The target is an HTH cro/C1-type domain-containing protein from Bacillales. The site is mainly helical, with positively charged side chains around a small hydrophobic patch.

Target sequence: MENMQLAQRIRAFRKLKGFTQQELAEKSGVSLALLGAVERGNRRADEQMLTKIAQCLGISLAELKSDL

The binder is an antibody Fv with a heavy and a light chain.

Starting design: VH: EVQLVESGGGLVQPGGSLRLSCAASGFPFSLFTMNWVRQAPGKGLEWVGEIKNEFKNYTTHYAESVKGRFTISRDDSKNSLYLQMNSLKTEDTAVYYCARQVSPYLVLLGLDNGEDPWGQGTTVTVSS VL: DIVMTQTPLSLSVTPGQPASISCKSSQSVLDSDGDNLLNWVLQKPGQSPQRLIYEATYRLSGVPDRFSGSGSGTDFTLKISRVEAEDVGVYYCMQTLTPSTFGQGTKLEIK

This is the structural model for those sequences.
């Protein structure tokens, strides 16, 4: 449940900013397969991955996680 | 309340120029792709073009019928969208609407209430 | 450009009866995430257009649940389960894979 909420937020911010999964993976240095799995809720993203994603999306890690 | 208000329409001769404006309020304008859509008298809707947000570098795309003659721009600090129309033809006679692209992601993130306003339109008449 | 073809172009319906409008695209309107970038837009007489449906199936805020969208890829349908007098107007499908394109419109009238 918590993993799925974060997955939905990652996808929502990515699509809001207009990136494909491939574009975000390339910019962040995260593999496309891993990003896809995280967005589907099939893998847990660690803090290093979340930091890379947030930086590429131009938001803070706190905004991405929205603790939520 | 989400609002879009077009202005700048008028009568212009073929070959002339005109600049339309769209004032936006009540939503995070800078995050949305913005569109121009037109409707010639008695005809259907025609997409004119779009301008992306800052994260897609304000990239623009145009319908083939206006490419090279029309330029879309935006000023996010003024919540404003613009359409510069050059080399106008009688075929460009229409009501011009601005519209924001639907963004369900802002709704999901709690930053938008899911309204889809269109403006009232502004009329451009290109006539000798 | 993706060509959007609507059928029928005109529809006359007795109040309380269902209506159905088909929209077919010349190419898939799926984006890279598998979302159908297909909208339904209504223009009531003398009014600005209003979006009813986005991503083929999702209703915008304030749109009655008698409107439903379905389909995927290239074949899409808008259904009105019970037509009311306020539903008269021209219905357009619109795809938003850039460059965006509209169908020709379907005029709905009350018989």

Numbering runs sequentially along each chain rather than by an antibody scheme, and binder residues are marked heavy or light. The target's patch is Ala12, Phe13 and Leu16. Around it lie Gln8, Arg9, Arg11, Arg14, Lys15, Lys17, Glu39 and the loop residue Gly18. All structures and outcomes here come from computation, not experiment.

Q: Is heavy Phe55Gln + heavy Leu109Thr + light Asp31Tyr an upgrade on the starting design?

A: No, it is predicted to be a large downgrade. At the start, heavy Phe55 in CDR-H2 rests against target Lys17, heavy Leu109 in CDR-H3 covers target Arg9, Ala12 and Phe13, and light Asp31 in CDR-L1 forms a salt bridge with target Lys15. The variant cannot be placed reliably. Giving up two hydrophobic side chains and a charge is plausibly costly, but their shares cannot be separated. The starting design remains the running best.

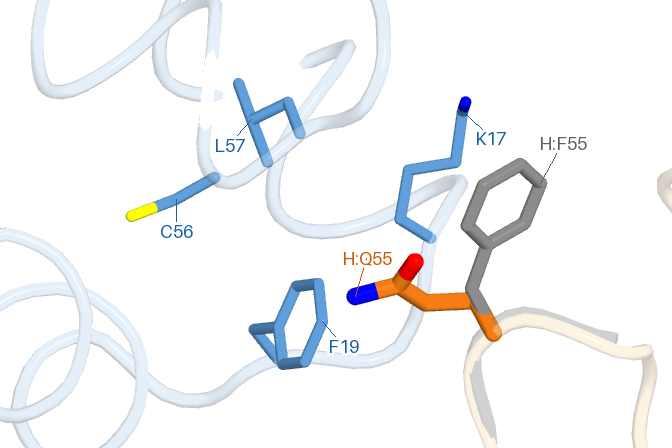
Heavy Phe55Gln is overlaid on the earlier pose, with the old side chain gray, the new one orange, and target Lys17, Phe19, Cys56 and Leu57 blue. Each close-up shows one of several predicted models, with close polar atoms joined by dashes; the text goes by what most predictions agree on, which may be fewer bonds.

Q: Is the heavy Leu31Met + light Asp33Trp variant worse at binding than the running best?

A: Yes, it is predicted to be far worse. Heavy Leu31 in CDR-H1 lies against target Leu16, while light Asp33 in CDR-L1 forms salt bridges with target Arg14 and Lys15. The new contacts are uncertain. Methionine stays hydrophobic whereas tryptophan removes a charge, making the light-chain mutation the likelier cause, though this pair does not isolate it.

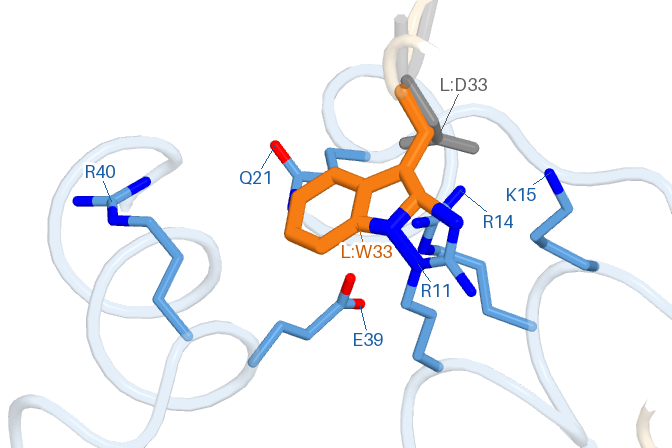
Light Asp33Trp is shown with target Arg11, Arg14, Lys15 and Glu39.

Q: Is binding increased, decreased or unchanged by heavy Lys56Gln + heavy Leu109Met?

A: About unchanged, as modelled. Heavy Lys56 in CDR-H2 touches target Gly18, hydrogen-bonds to its backbone and pairs with target Glu23. Glutamine keeps only the packing. Heavy Met109 just grazes target Arg9, giving up leucine's broader contact.

The pose also shifts. Heavy Pro104 replaces heavy Tyr105 against target Ala12 and Lys15, heavy Leu108 reaches target Arg9, and heavy Leu106 leaves target Leu16. These gains and losses may cancel. Neither mutation is kept.

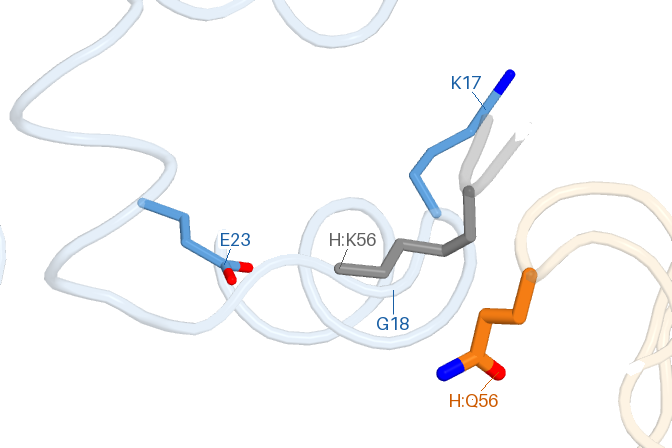
Heavy Lys56Gln is shown with target Lys17, Gly18 and Glu23.

Q: True or false: relative to the running best, light Asp33Tyr would favor binding.

A: False; it is predicted to disfavor binding strongly. No dependable pose emerges, but neutral tyrosine cannot replace the salt bridges to target Arg14 and Lys15. The aspartate does sit near the like-charged target Glu39, yet any relief from that repulsion appears to be outweighed.

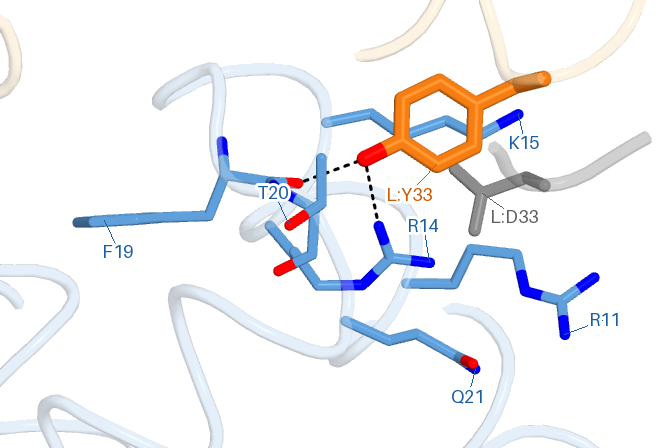
Light Asp33Tyr is shown with target Arg11, Arg14, Lys15 and Gln21.

Q: Assuming heavy Phe55Tyr + light Asp33Ala were built, would it beat the running best?

A: Probably not; it is expected to fall far short. Tyrosine adds a hydroxyl to the ring that meets target Lys17, and alanine removes the charge facing target Arg14 and Lys15. Where they settle is unclear. Alanine is small, which hints that lost charge matters even without added bulk, although the heavy-chain mutation may contribute.

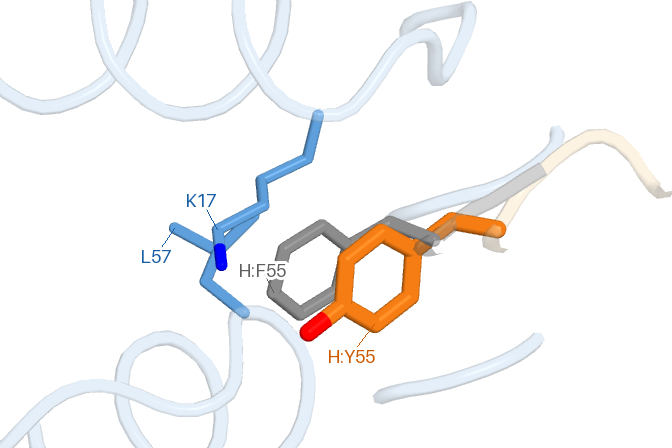
Heavy Phe55Tyr is shown with target Lys17 and Leu57.

Q: Would you expect light Asp31Phe to loosen the binder's hold?

A: Yes, the predicted hold loosens greatly. The aspartate pairs with target Lys15, and phenylalanine offers a nonpolar ring in its place. The resulting pose is too uncertain to read, but this single mutation suggests that target Lys15 favors an acidic partner here too.

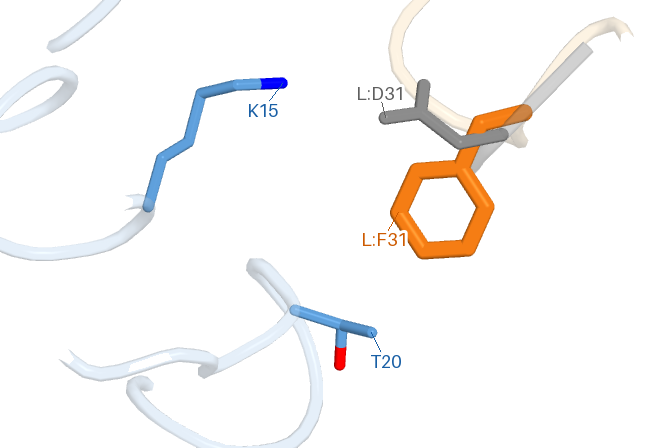
Light Asp31Phe is shown with target Lys15 and Thr20.

Q: Is heavy Phe55Gln + heavy Leu109Tyr + light Ser32Gln an upgrade?

A: No, it is a large computed downgrade. The ring against target Lys17 is removed, and the leucine on the hydrophobic patch becomes a bulkier aromatic. Light Ser32 in CDR-L1, which only brushes target Thr20, also grows. With no trustworthy pose, the contacts cannot show which change matters most.

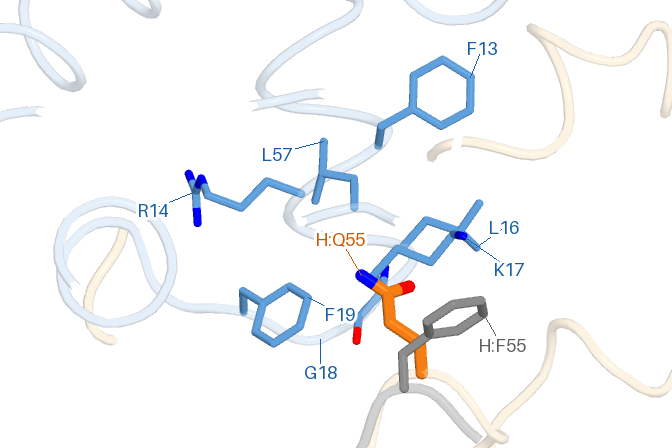
Heavy Phe55Gln is overlaid on the earlier pose near target Leu16, Lys17, Gly18 and Phe19.

Q: Is heavy Phe55Thr + light Ser32Thr + light Asp33Arg worse at binding than the running best?

A: Yes, much worse in the prediction. One threonine removes the ring beside target Lys17, and the other adds a methyl group near target Thr20. Arginine reverses the charge facing target Arg14 and Lys15. Repulsion is plausible, but the pose is unresolved and the mutations come together.

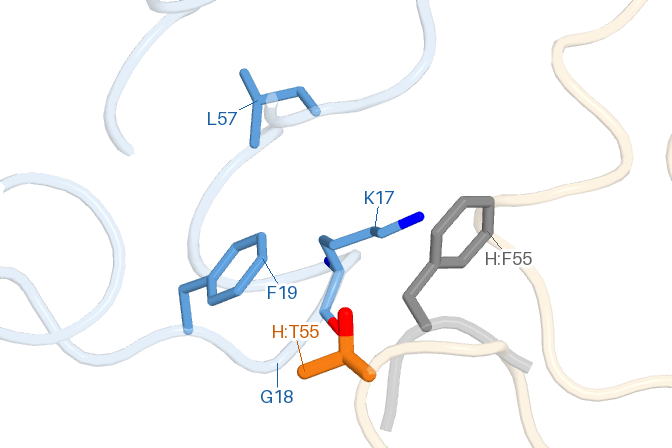
Heavy Phe55Thr is shown with target Lys17, Gly18, Phe19 and Leu57.

Q: Is binding increased, decreased or unchanged by heavy Pro28Thr + heavy Ser103Arg + heavy Leu108Ile?

A: Increased, as modelled. In CDR-H3, heavy Leu108 only skims target Gln8 and Ala12, whereas isoleucine sits against both. Heavy 103, in the same loop, trades a faint contact with target Leu16 for one with Lys15. Heavy 28 in CDR-H1 has no lasting contact either way.

Elsewhere, heavy Leu109 takes over target Leu16 from heavy Leu106, and heavy Lys56 loses its bridge to target Glu23. Isoleucine's branching may fit the helix better, but its effect is not isolated. All three mutations enter the running best.

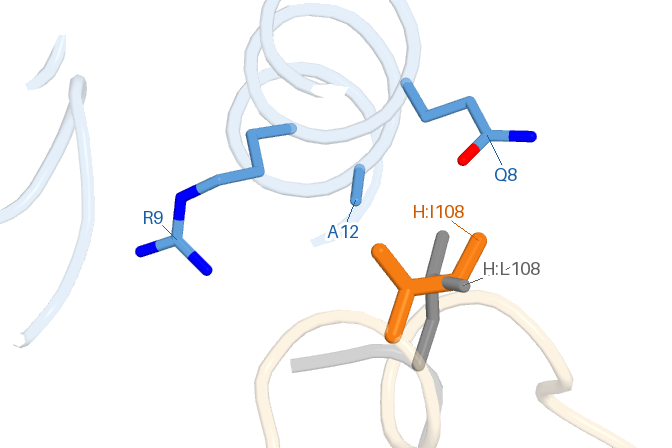
Heavy Leu108Ile is shown with target Gln8, Arg9 and Ala12.

Q: True or false: relative to the running best, heavy Lys56Phe + heavy Arg103Ser would favor binding.

A: True, according to the prediction. Heavy Phe56 gives up the backbone hydrogen bond to target Gly18 but still lies against it. Glycine leaves its backbone accessible, which may suit a flat ring. Heavy 103 returns to serine and loses its glancing contact with target Lys15, so the arginine appears dispensable. Shedding two positive charges near a basic site may also help. Both mutations carry forward.

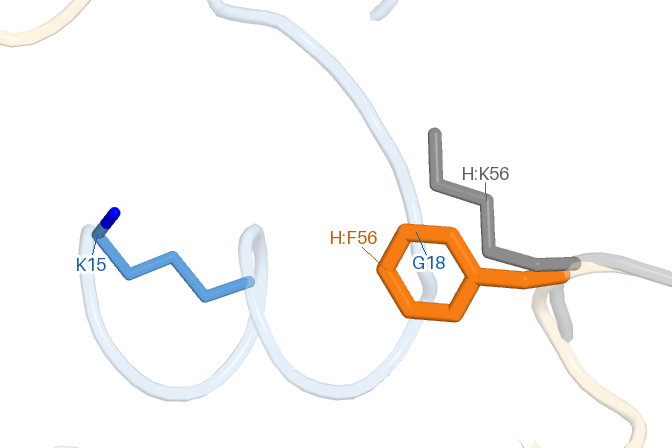
Heavy Lys56Phe is shown with target Lys15 and Gly18.

Q: Assuming heavy Tyr105Phe + light Asp33Gln were built, would it beat the running best?

A: Probably not; its computed binding falls far short. Heavy 105 in CDR-H3 keeps target Ala12 and Lys15 but loses Leu16. Heavy Phe55 and heavy Leu109 also leave that leucine, while heavy Leu106 regains it. Light Gln33 hydrogen-bonds to target Arg11 and touches Lys15, but the salt bridges to target Arg14 and Lys15 vanish. Neutral hydrogen bonds seem a poor substitute, though the heavy-chain mutation may share the cost.

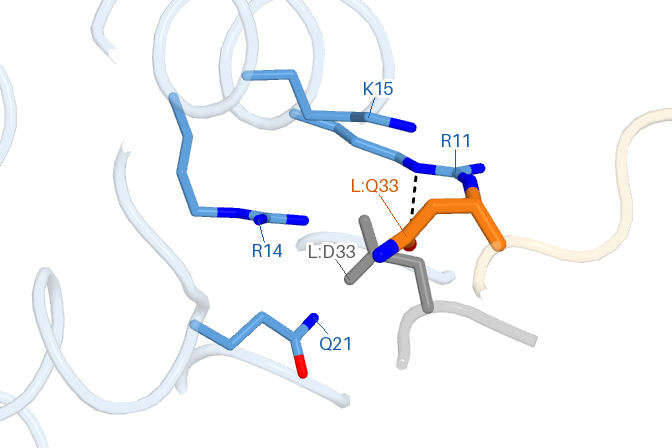
Light Asp33Gln is shown with target Arg11, Arg14, Lys15 and Gln21.

Q: Would you expect light Asp33Trp alone to loosen the binder's hold?

A: Yes, the modelled hold loosens sharply. The aspartate rests against target Arg11 and bridges Arg14 and Lys15, while the tryptophan variant finds no convincing placement. Lost negative charge is the common thread among the replacements here, and the likeliest explanation.

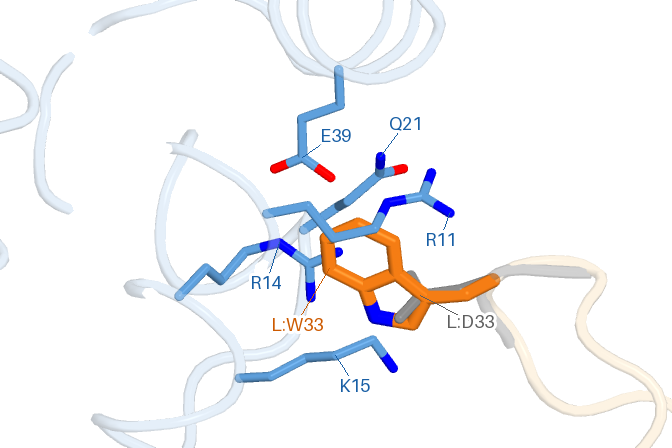
Light Asp33Trp is overlaid on the earlier pose near target Arg11, Arg14, Lys15 and Glu39.

Q: Is heavy Ile108Glu an upgrade?

A: No, it is a large predicted downgrade. Glutamate meets target Gln8 and Ala12 just as isoleucine does. Light Asp35 gains a salt bridge with target Lys15, and heavy Phe55 loses target Leu16. These contacts do not explain the size of the drop. One possibility is the cost of partly burying a charge that makes no salt bridge.

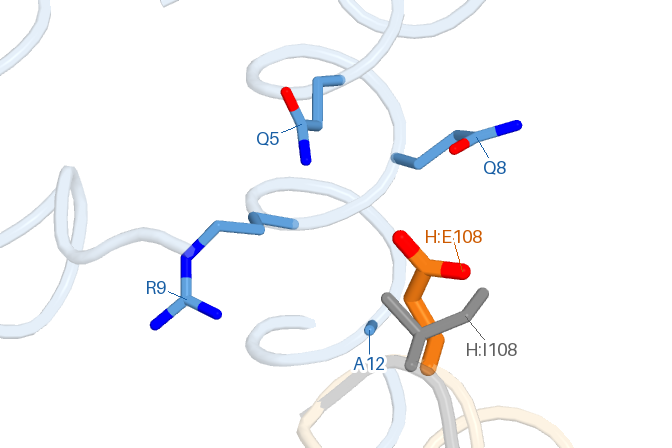
Heavy Ile108Glu is shown with target Gln5, Gln8, Arg9 and Ala12.

Q: Is the heavy Pro104Arg variant worse at binding than the running best?

A: No, it is predicted to be better. Neither residue at this CDR-H3 position touches the target consistently, so the effect is probably indirect, perhaps through a loop freed from proline's constraint. Heavy Asn53 gains a hydrogen bond to the backbone of target Leu16, while heavy Phe55 loses contact with that residue. Heavy Tyr105 trades target Leu16 for Arg11, and heavy Ile108 trades target Ala12 for Arg9. The mutation is kept.

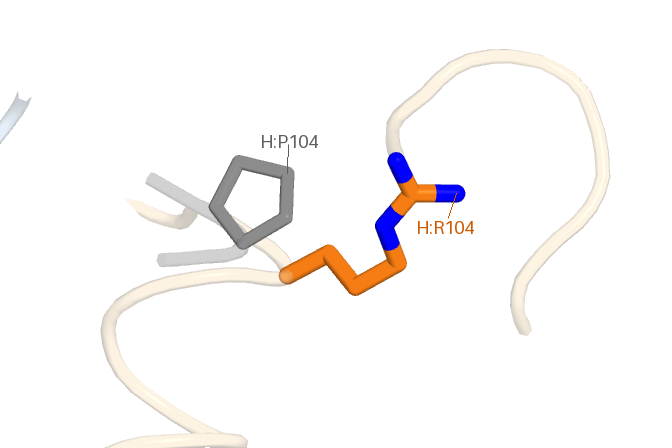
Heavy Pro104Arg is shown with no target residue close enough to draw.

Q: Is binding increased, decreased or unchanged by heavy Leu109Asp?

A: Greatly decreased, as computed. The leucine covers target Ala12, Phe13 and Leu16, and the aspartate variant has no reliable pose. A short, charged side chain is presumably a poor match for this nonpolar surface.

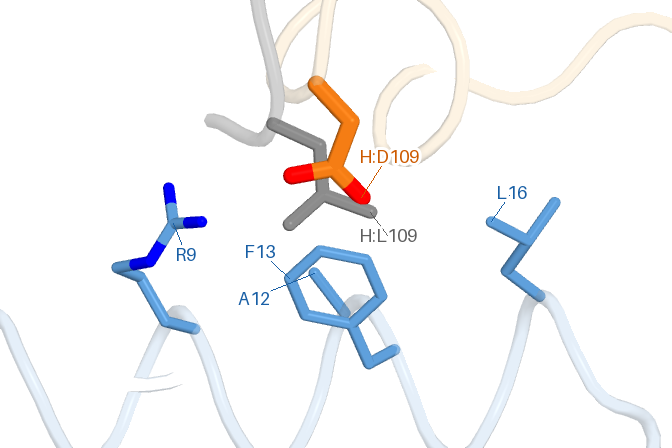
Heavy Leu109Asp is shown with target Arg9, Ala12, Phe13 and Leu16.

Q: Which design is best overall?

A: The one carrying heavy Pro28Thr + heavy Lys56Phe + heavy Pro104Arg + heavy Leu108Ile, with the light chain unchanged. Its predicted binding is far better than the starting design's.

Final design: VH: EVQLVESGGGLVQPGGSLRLSCAASGFTFSLFTMNWVRQAPGKGLEWVGEIKNEFFNYTTHYAESVKGRFTISRDDSKNSLYLQMNSLKTEDTAVYYCARQVSRYLVILGLDNGEDPWGQGTTVTVSS VL: DIVMTQTPLSLSVTPGQPASISCKSSQSVLDSDGDNLLNWVLQKPGQSPQRLIYEATYRLSGVPDRFSGSGSGTDFTLKISRVEAEDVGVYYCMQTLTPSTFGQGTKLEIK

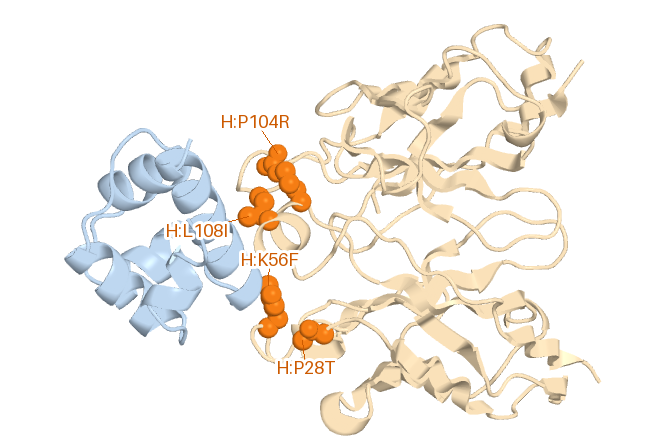
The final complex shows the target in pale blue and the binder in pale orange, with side chains that differ from the start as orange spheres.

Q: What does this target want from a binder?

A: The predictions favor aspartates at light 31 and light 33, both pairing with target Lys15 and the latter also with Arg14. Along the helix, they favor leucine at heavy 109 on the hydrophobic patch and isoleucine at heavy 108 beside it.

The best design also lays the rings of heavy Phe55, Phe56 and Tyr105 against target Lys17, Gly18 and the helix respectively, and heavy Asn53 hydrogen-bonds to the backbone of target Leu16. None of these is tested alone. Arginine is favored over proline at heavy 104, apparently indirectly.

The predictions argue against neutralizing or reversing the charge at light 31 or light 33, and against placing an acid at heavy 108 or heavy 109. Even on this basic site, negative charge seems to help only where it finds a positive partner.